The starting design was a 64-residue minibinder of three helices, set against an RNA 2',3'-cyclic phosphodiesterase from unclassified Betaproteobacteria. All structures and binding effects described here were predicted by computation, and none was measured in a laboratory.

Target sequence: MDHGRVVRLFFALWPPAKTAHALARWTHEVAHGTGGTPTANDSIHLTLAFLGEADAAKAYNAAQRVQGARHTLPIDHAEYWKHNKIVWVGPQTMPAPLAALVNQLHGSLREHGFVLEDRAFAAHITLLRKAKPPKSLLPLPRVEWPVNEMLLMRSRTSPKGSTYEPLERFPLQA

Starting design: DEEELNEIFEGLFYNAPDGEDKEDVKENLKFAKKLYKKYKGKMSKNDKKYYKLIAKEFKKFLKK

Backbone model:
């Protein structure tokens, strides 16, 4: 065991393969015009809370009280952020179950002493980095992301890049 | 300016998840620091603490 060592942690939603492939396919088409580096298919995710280097047991305990509902997250909005040179996607309208999940998670994390931002949560899925400004983005087909669990993830950085390991799974309620 | 604040935080996360090389992380951290300096007067106490926590994480990635 890590003797309570600090590991880099975040809570996230991970898409099923069908969702990841649909998003990756759109991203590769966008990249023909903009260039850039697509997010790897198995790395596409929606971060709910980034904790930085933190105690995994404490983060796990904070998440145990969270009661979220299964739902479908529509991915139907795309945008380019010029300062970061990224293309990201997300829902045009925040689903009520997702908002409730995040509110509970952030509340419990704050109660357990974690530092979080005060700014309102906005769902952003980064798909492409180092992109040149597009004249316009290709229309995003409506992609549906069935959400059935939240994950506590460990992030590691190596010479080959970052890797992700799920530490805990938190099934959502039907 | 709300868009720029979003770009600060997402830019820092951007460099962690996908294995960007150190030069990309350095450039994005420099940009985030510039925007932090520009907007810190409008940021809440917790938003400033959160920025510092995240910036520290990425500085550790850049150490030699």
């Amino acid at each position: 065991m890590d003797h309570g060592r600090v590991v880099r942690l975040f809570f996230a939603l991970w898409p099923p393969a069908k969702t990841a492939h649909a998003l990756a396919r759109w991203t590769h088409e966008v990249a023909h015009g903009t260039g850039g580096t697509p997010t790897a298919n198995d790395s596409i995710h929606l971060t709910l809370a980034f904790l930085g280097e933190a105690d995994a047991a404490k983060a796990y305990n904070a998440a145990q009280r969270v009661q979220g509902a299964r739902h479908t997250l529509p991915i139907d909005h795309a945008e380019y952020w010029k300062h970061n040179k990224i293309v990201w996607v997300g829902p045009q309208t925040m689903p009520a179950p997702l908002a409730a999940l995040v509110n509970q998670l952030h509340g419990s994390l704050r109660e357990h002493g974690f530092v979080l931002e005060d700014r309102a949560f906005a769902a952003h899925i980064t798909l492409l980095r180092k992109a040149k400004p597009p004249k316009s983005l290709l229309p995003l087909p409506r992609v549906e992301w069935p959400v059935n669990e939240m994950l506590l993830m460990r992030s590691r950085t190596s010479p080959k890049g970052s890797t992700y390991e799920p530490l805990e799974r938190f099934p959502l309620q039907a | 300016d709300e868009e720029e604040l979003n770009e600060i935080f997402e830019g820092l996360f951007y460099n962690a998840p996908d294995g960007e090389d150190k030069e990309d992380v350095k450039e994005n951290l420099k940009f985030a620091k510039k925007l932090y300096k520009k907007y810190k007067g409008k940021m809440s106490k917790n938003d400033k603490k959160y920025y510092k926590l995240i910036a520290k994480e990425f500085k550790k990635f850049l150490k030699k």

The binder's first helix lay against the target's W81, H83 and R119, with salt bridges to R119 and R129. Its second helix reached target H83 and K130. The third ran from the target's loop at V115 to R119, which binder N46, D47 and Y50 engaged, toward target F50, E53 and T157. Each round of replacements was made on the current lead and judged against it.

In the first round, what happened to predicted binding with D24E was that it went up. In the binder's second helix, D24 had touched target K130 and formed a salt bridge with it. Glutamate kept the contact but not the bridge, so the contacts do not explain the gain, although a longer acid may suit the distance to this basic loop. D24E became the current lead.

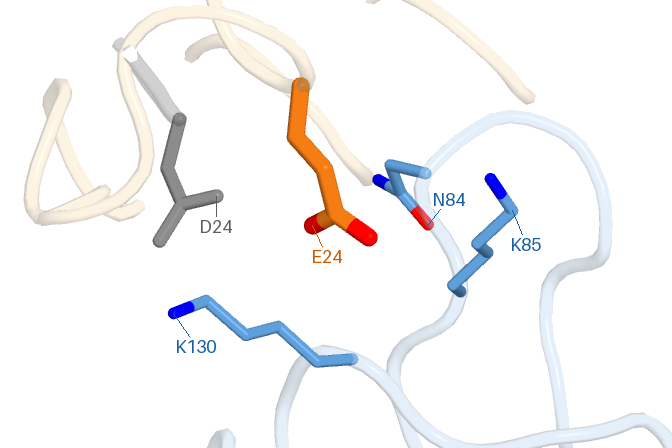
D24E near target N84, K85 and K130, with the old side chain gray, the new one orange and target residues blue. Throughout, dashed lines are the polar contacts of just the one model drawn; the description keeps to bonds found in a majority of the models.

Variant N46R+E57Y behaved in the model as a compromised binder. Both positions lie in the third helix. R46 exchanged a hydrogen bond to target D118 for a salt bridge, but brought its positive charge close to target R110. Y57 spread across target V6, R8, F50 and E53, yet offered R8 only a hydrogen bond where glutamate had made a salt bridge. Either electrostatic change could have outweighed the added contact, and the pair was set aside.

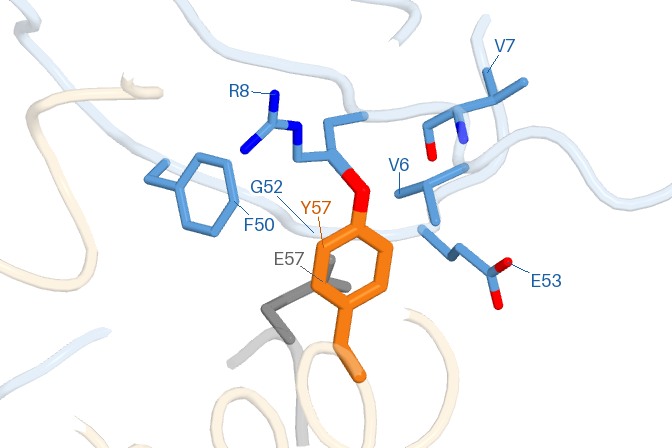
E57Y among target V6, R8, F50 and E53.

The E10D+D18E variant brought no predicted gain or loss. In the first helix, the shorter D10 stayed against target W81 and added contact with H124 and a salt bridge to R119. The longer E18 gave up a hydrogen bond to target Y164 for bonds to H45 and, through its own backbone, R129. Fresh polar contacts did not add up to an advantage, and the lead was unchanged.

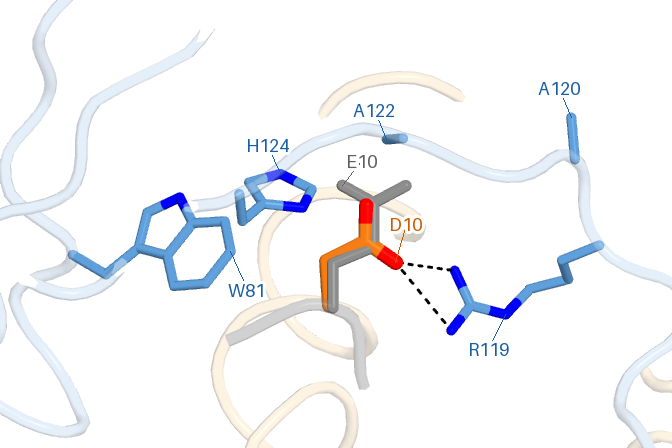
E10D beside target W81, R119 and H124.

The E10D+Y14Q variant's computed affinity for the target increased. D10 again formed a salt bridge with target R119, this time leaving W81. One helical turn along, Y14 had rested against target F121 and H124, whereas glutamine touched only H124. A smaller, flexible side chain may have let the helix settle more comfortably, though neither replacement was tested alone. Both joined D24E in the current lead.

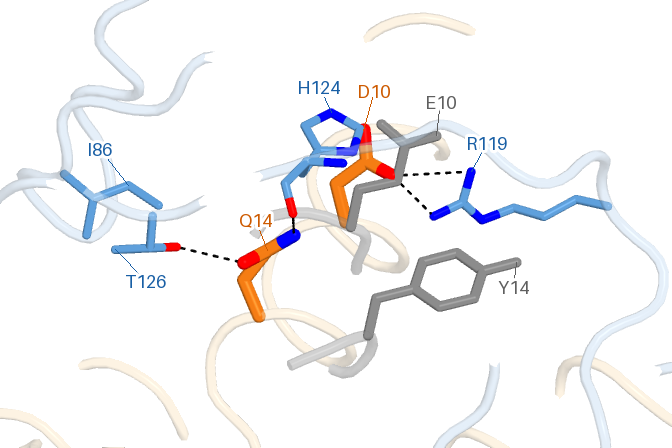
Y14Q and E10D near target I86, R119, H124 and T126, with the old binder laid onto the new pose.

With D10T+D18N, modelled binding stayed put. T10 replaced the salt bridge to target R119 with a hydrogen bond and leaned on W81 and H124. N18 lost the hydrogen bonds to target R129 and Y164 but remained against Y164, while binder N15 gained a bond to target T126. Neither negative charge appeared indispensable when other contacts could compensate. The lead was retained.

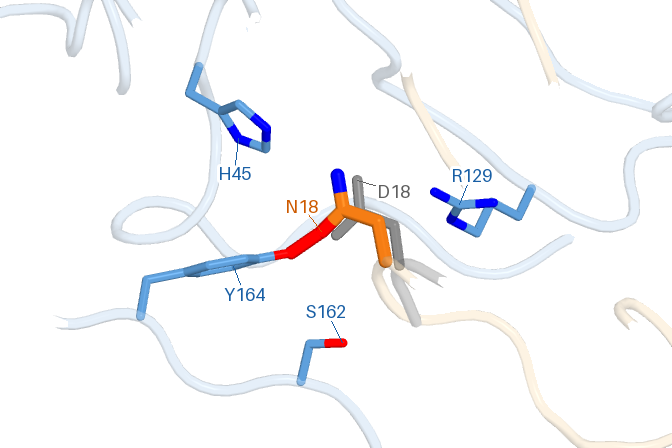
D18N among target H45, R129, S162 and Y164.

Variant E7R+E24Y was predicted to be a poorer binder. E7, in the first helix, had only grazed target W81, and arginine there found a salt bridge with target E79. Y24 kept the contact with target K130 and added a hydrogen bond to the backbone of N84. However, binder L53 lost target F50, and binder K64 lost its bonds to T157. Those distant losses may have mattered, as may removing two acids from a binder facing a largely basic surface. Neither replacement was kept.

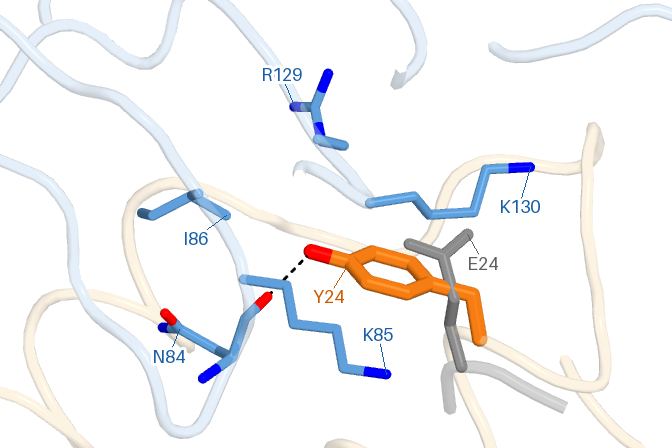
E24Y beside target N84, R129 and K130.

The E24A+L53D variant was dropped, with far worse predicted binding. E24 had lain against target K130 and L53 against target F50, but the variant could not be placed reliably, so its contacts are unknown. Alanine offers neither reach nor charge to a lysine, and aspartate is costly to bury against an aromatic ring. Either change, or both, could have undone the fit.

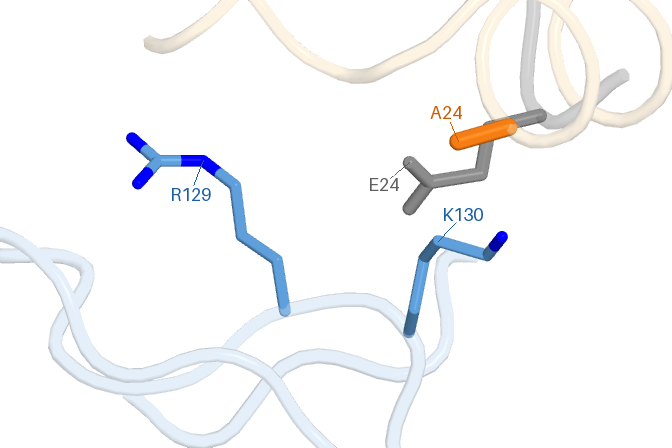
E24A with target R129 and K130.

The P17L+Y50I variant's modelled affinity decreased sharply. At the end of the first helix, P17 had made a backbone hydrogen bond to target R8. Leucine instead nestled against target F10, T47 and F50, its backbone bonding to S162 and Y164. In the third helix, I50 touched the same target V115, L116 and E117 as tyrosine had. The contacts hardly account for so large a fall. Leucine may have shifted the helix end, or isoleucine may have covered the loop less well than a flat ring. The lead stood.

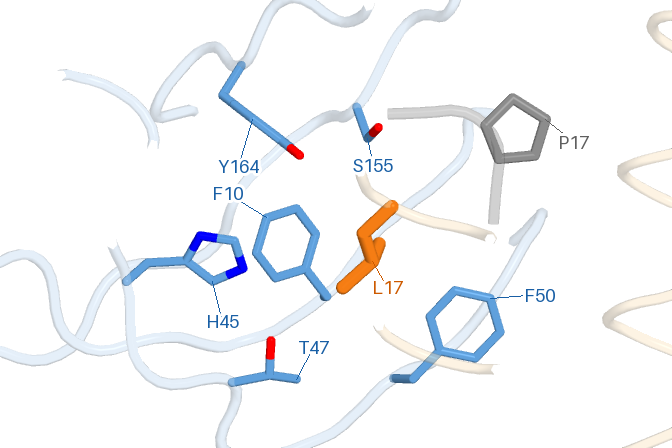
P17L near target F10, T47, F50 and Y164, with the old binder laid onto the new pose.

What happened to computed binding with D47Y+K49Q was that it went down. Binder D47, early in the third helix, had sat near the like charges of target E117 and D118, but it also hydrogen-bonded to the backbone of D118 and R119. Tyrosine removed the repulsion along with those bonds, and merely rested against R119. Position 49 brushed target V115 as either lysine or glutamine. The lost backbone bonds seem the likelier cause, and the pair was rejected.

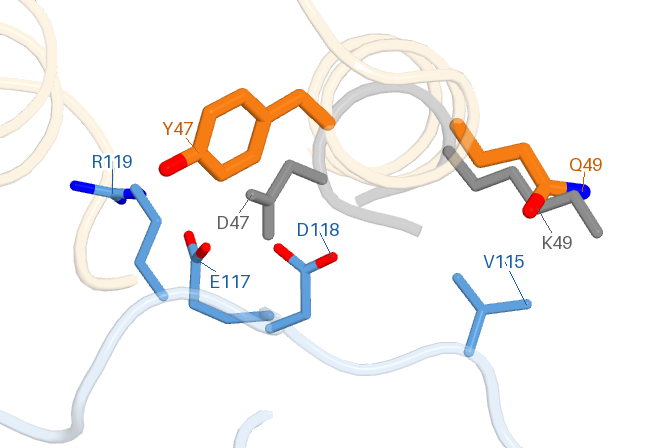
D47Y and K49Q along target V115, E117, D118 and R119.

Variant Q14N+E24H also emerged from the prediction as a weaker binder. Q14 had rested firmly against target H124, while the shorter asparagine only skimmed T47, H124 and T126. H24 still met target K130, but without a negative charge. Binder E57 also lost its salt bridge to target R8, and K64 its bonds to T157. Lost reach at 14 and lost charge at 24 were both plausible costs, and neither replacement was adopted.

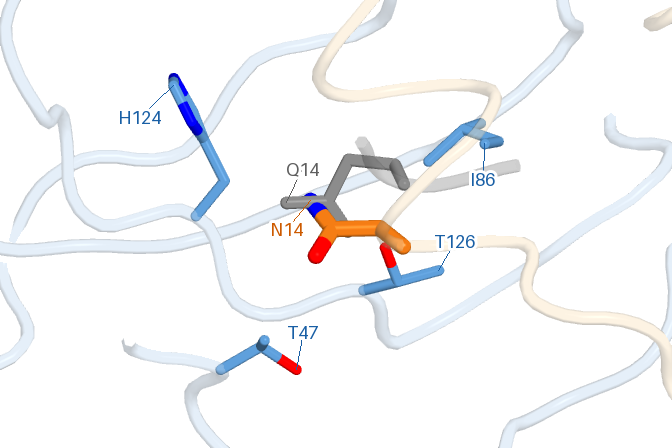
Q14N near target T47, I86, H124 and T126.

The F9N+E57G variant was discarded, as it was predicted to bind far worse. The ring of binder F9 had lain against target R119, whereas asparagine hydrogen-bonded to E117. Glycine at 57 gave up both the salt bridge to target R8 and the contact with F50, and it tends to destabilize a helix. The whole binder shifted, and D10 lost its bridge to target R119. Weakening supports on two helices at once probably allowed that movement.

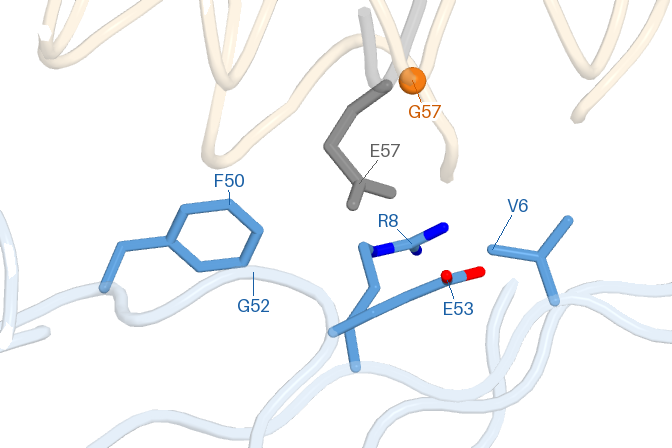
E57G facing target R8, F50, G52 and E53.

The D18E+K60N variant's expected affinity was about maintained. E18 again reached target H45, at the expense of hydrogen bonds to R129 and Y164. Late in the third helix, N60 lost the lysine's salt bridge to target E53 and found no lasting partner. That bridge was perhaps worth little, as is common for ion pairs exposed to water. The current lead stayed in place.

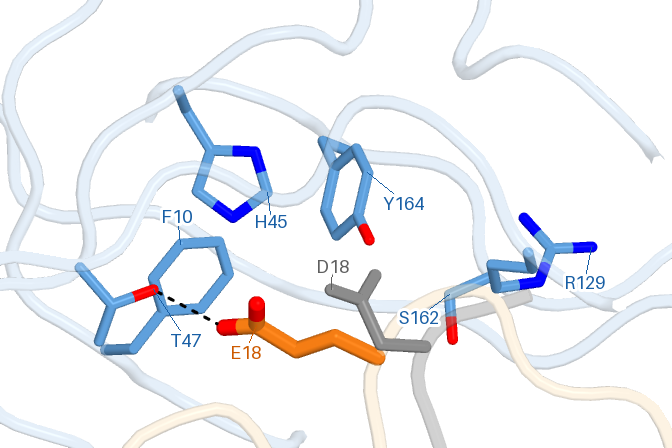
D18E among target H45, R129, S162 and Y164.

With D47N+K60Y, predicted binding declined. N47 kept a hydrogen bond to the backbone of target D118 but lost the one to R119, and binder S44 no longer pressed against D118. Y60 traded the bridge to target E53 for contact with V6. Because that bridge had just been lost without evident harm, suspicion falls on position 47, though the tyrosine could have contributed. A carboxylate can accept hydrogen bonds on both oxygens, which an amide cannot fully imitate. The pair was not kept.

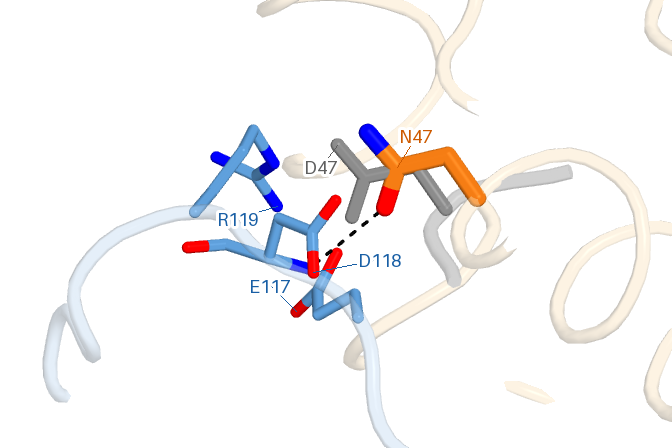
D47N against target E117, D118 and R119.

Variant D10Y+Q14H behaved in the model as a binder roughly equivalent to the current lead. Y10 gave up the salt bridge to target R119 but covered W81, A122 and H124 and bonded to the backbone of A120. H14 touched target T47, F50 and H124 and hydrogen-bonded to E117. Meanwhile, binder E2 took up a bridge to target R119, and binder L53 lost target F50. This stretch evidently had room for rings, but the broader contact earned no promotion.

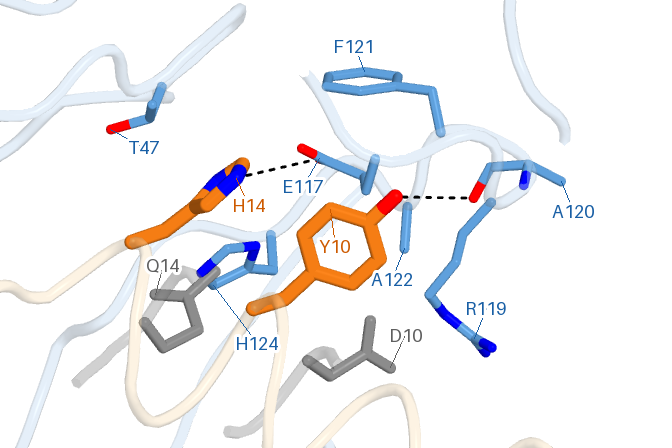
D10Y and Q14H near target T47, E117, R119, A122 and H124.

The F9M+N15K variant was dropped for weaker predicted binding. In the first helix, methionine made only glancing contact with target R119, where phenylalanine had sat squarely. N15 had no consistent partner in the lead, and lysine just reached target T47. An aromatic face suits an arginine side chain, so its loss is a reasonable explanation, although a new positive charge near a basic surface may also have hurt.

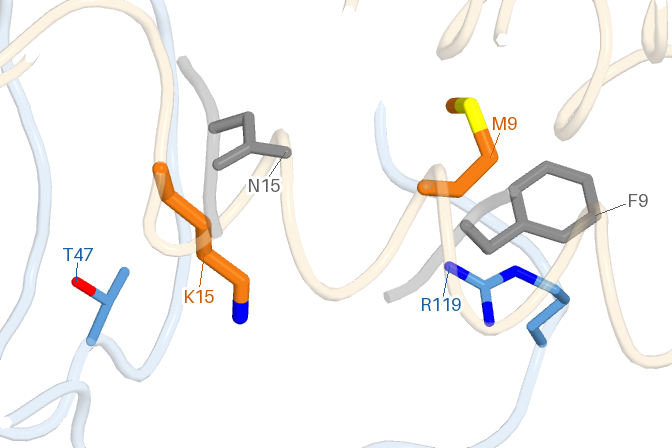
N15K and F9M near target T47 and R119, with the old binder laid onto the new pose.

The G19L+K64I variant's computed affinity increased. In the loop after the first helix, L19 lost the glycine's backbone hydrogen bond to target S162 and lightly touched R129 and T157. At the binder's C-terminus, isoleucine exchanged the lysine's hydrogen bonds to target T157 for contact with M1, G4, R5 and S158. Elsewhere, binder F13, P17 and D21 gained contacts with target E117, F50 and K130, respectively. Nonpolar contact at the terminus may have helped, as may a stiffer loop, but the two were not separated. Both entered the current lead.

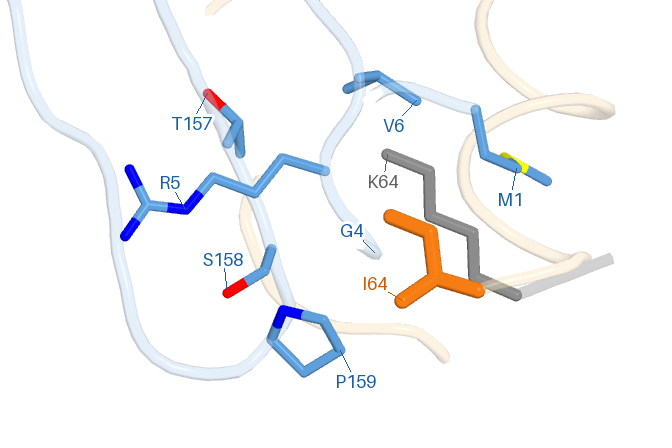
K64I among target M1, G4, R5, T157 and S158.

What happened to modelled binding with P17V+E20Q was that it stayed about level. V17 lost the backbone hydrogen bond to target R8, kept F50, and added F10 and T47. In the adjoining loop, Q20 still touched target R129 but lost the salt bridge to it, the contact with G161 and the hydrogen bond to S162. Nonpolar gains might have offset polar losses, or both might have been small. The lead did not change.

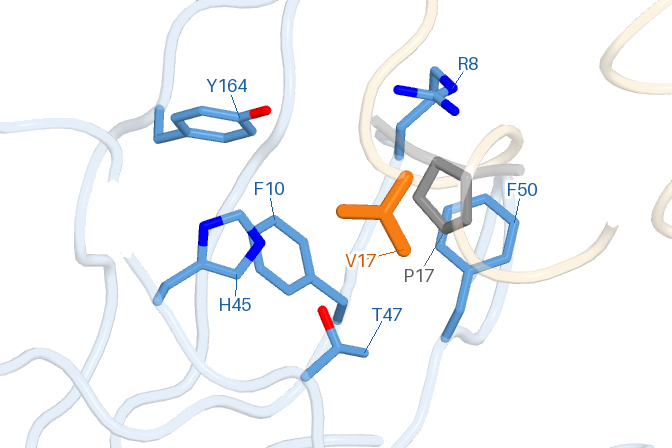
P17V near target R8, F10, T47 and F50.

Variant P17V, with no accompanying replacement, was predicted to bind about as well as the current lead. Valine lay against target F10 and F50, again without the bond to R8. Proline was therefore not essential here, and the comparison implies that E20Q had cost little in the previous round. P17 was retained.

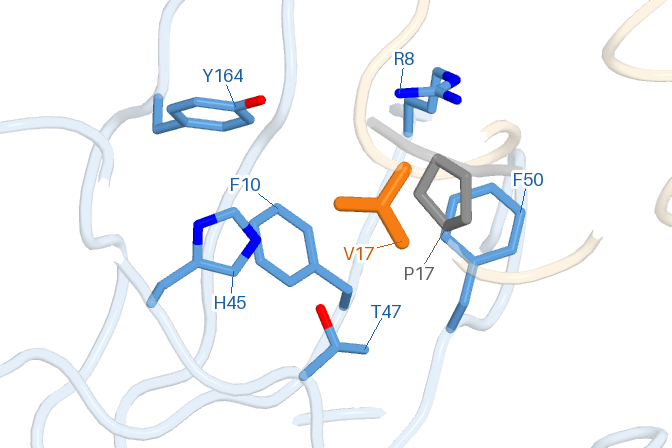
P17V on its own, with target R8, F10, F50 and Y164.

The best design overall carried E10D+Y14Q+G19L+D24E+K64I. Its predicted binding was far better than that of the starting design, and its interface was modelled with confidence.

Final design: DEEELNEIFDGLFQNAPDLEDKEEVKENLKFAKKLYKKYKGKMSKNDKKYYKLIAKEFKKFLKI

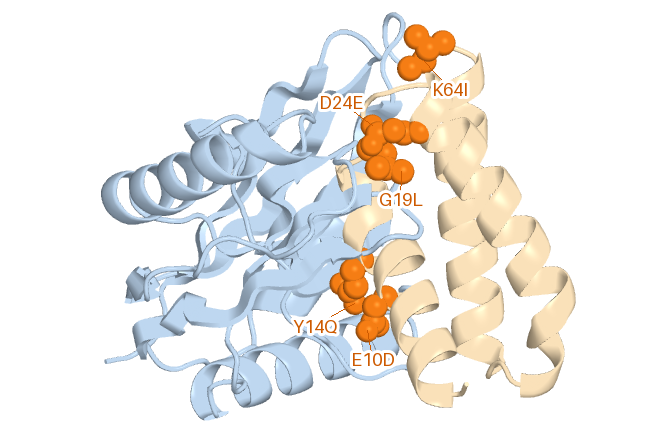
The whole final complex, with the target pale blue, the binder pale orange and the side chains that differ from the start as orange spheres.

The predictions favored a binder that held the target's V115 to R119 loop from both the first and third helices, with an aromatic F9 against R119, Y50 along V115 to E117, and D47 bonded to the loop's backbone despite the acids nearby. They also favored nonpolar L53 and I54 over target F50, with E57 beside R8, and glutamate at binder position 24, which finally lay against K130 and bridged to R129. Glutamine at 14 arrived favorably alongside D10, and leucine at 19 alongside an isoleucine at 64 that met the target's N-terminus. Binder positions 10, 18, 20 and 60 appeared more forgiving, and position 17 accepted proline or valine.

Most of the cautions rest on paired replacements, so they remain inferences. The predictions argued against removing the ring at binder position 9 or the acid at 24, 47 or 57, against placing a negative charge at 53 over target F50, and against combining leucine at 17 with isoleucine at 50. An extra salt bridge or a broader contact was not in itself a sign of better predicted binding.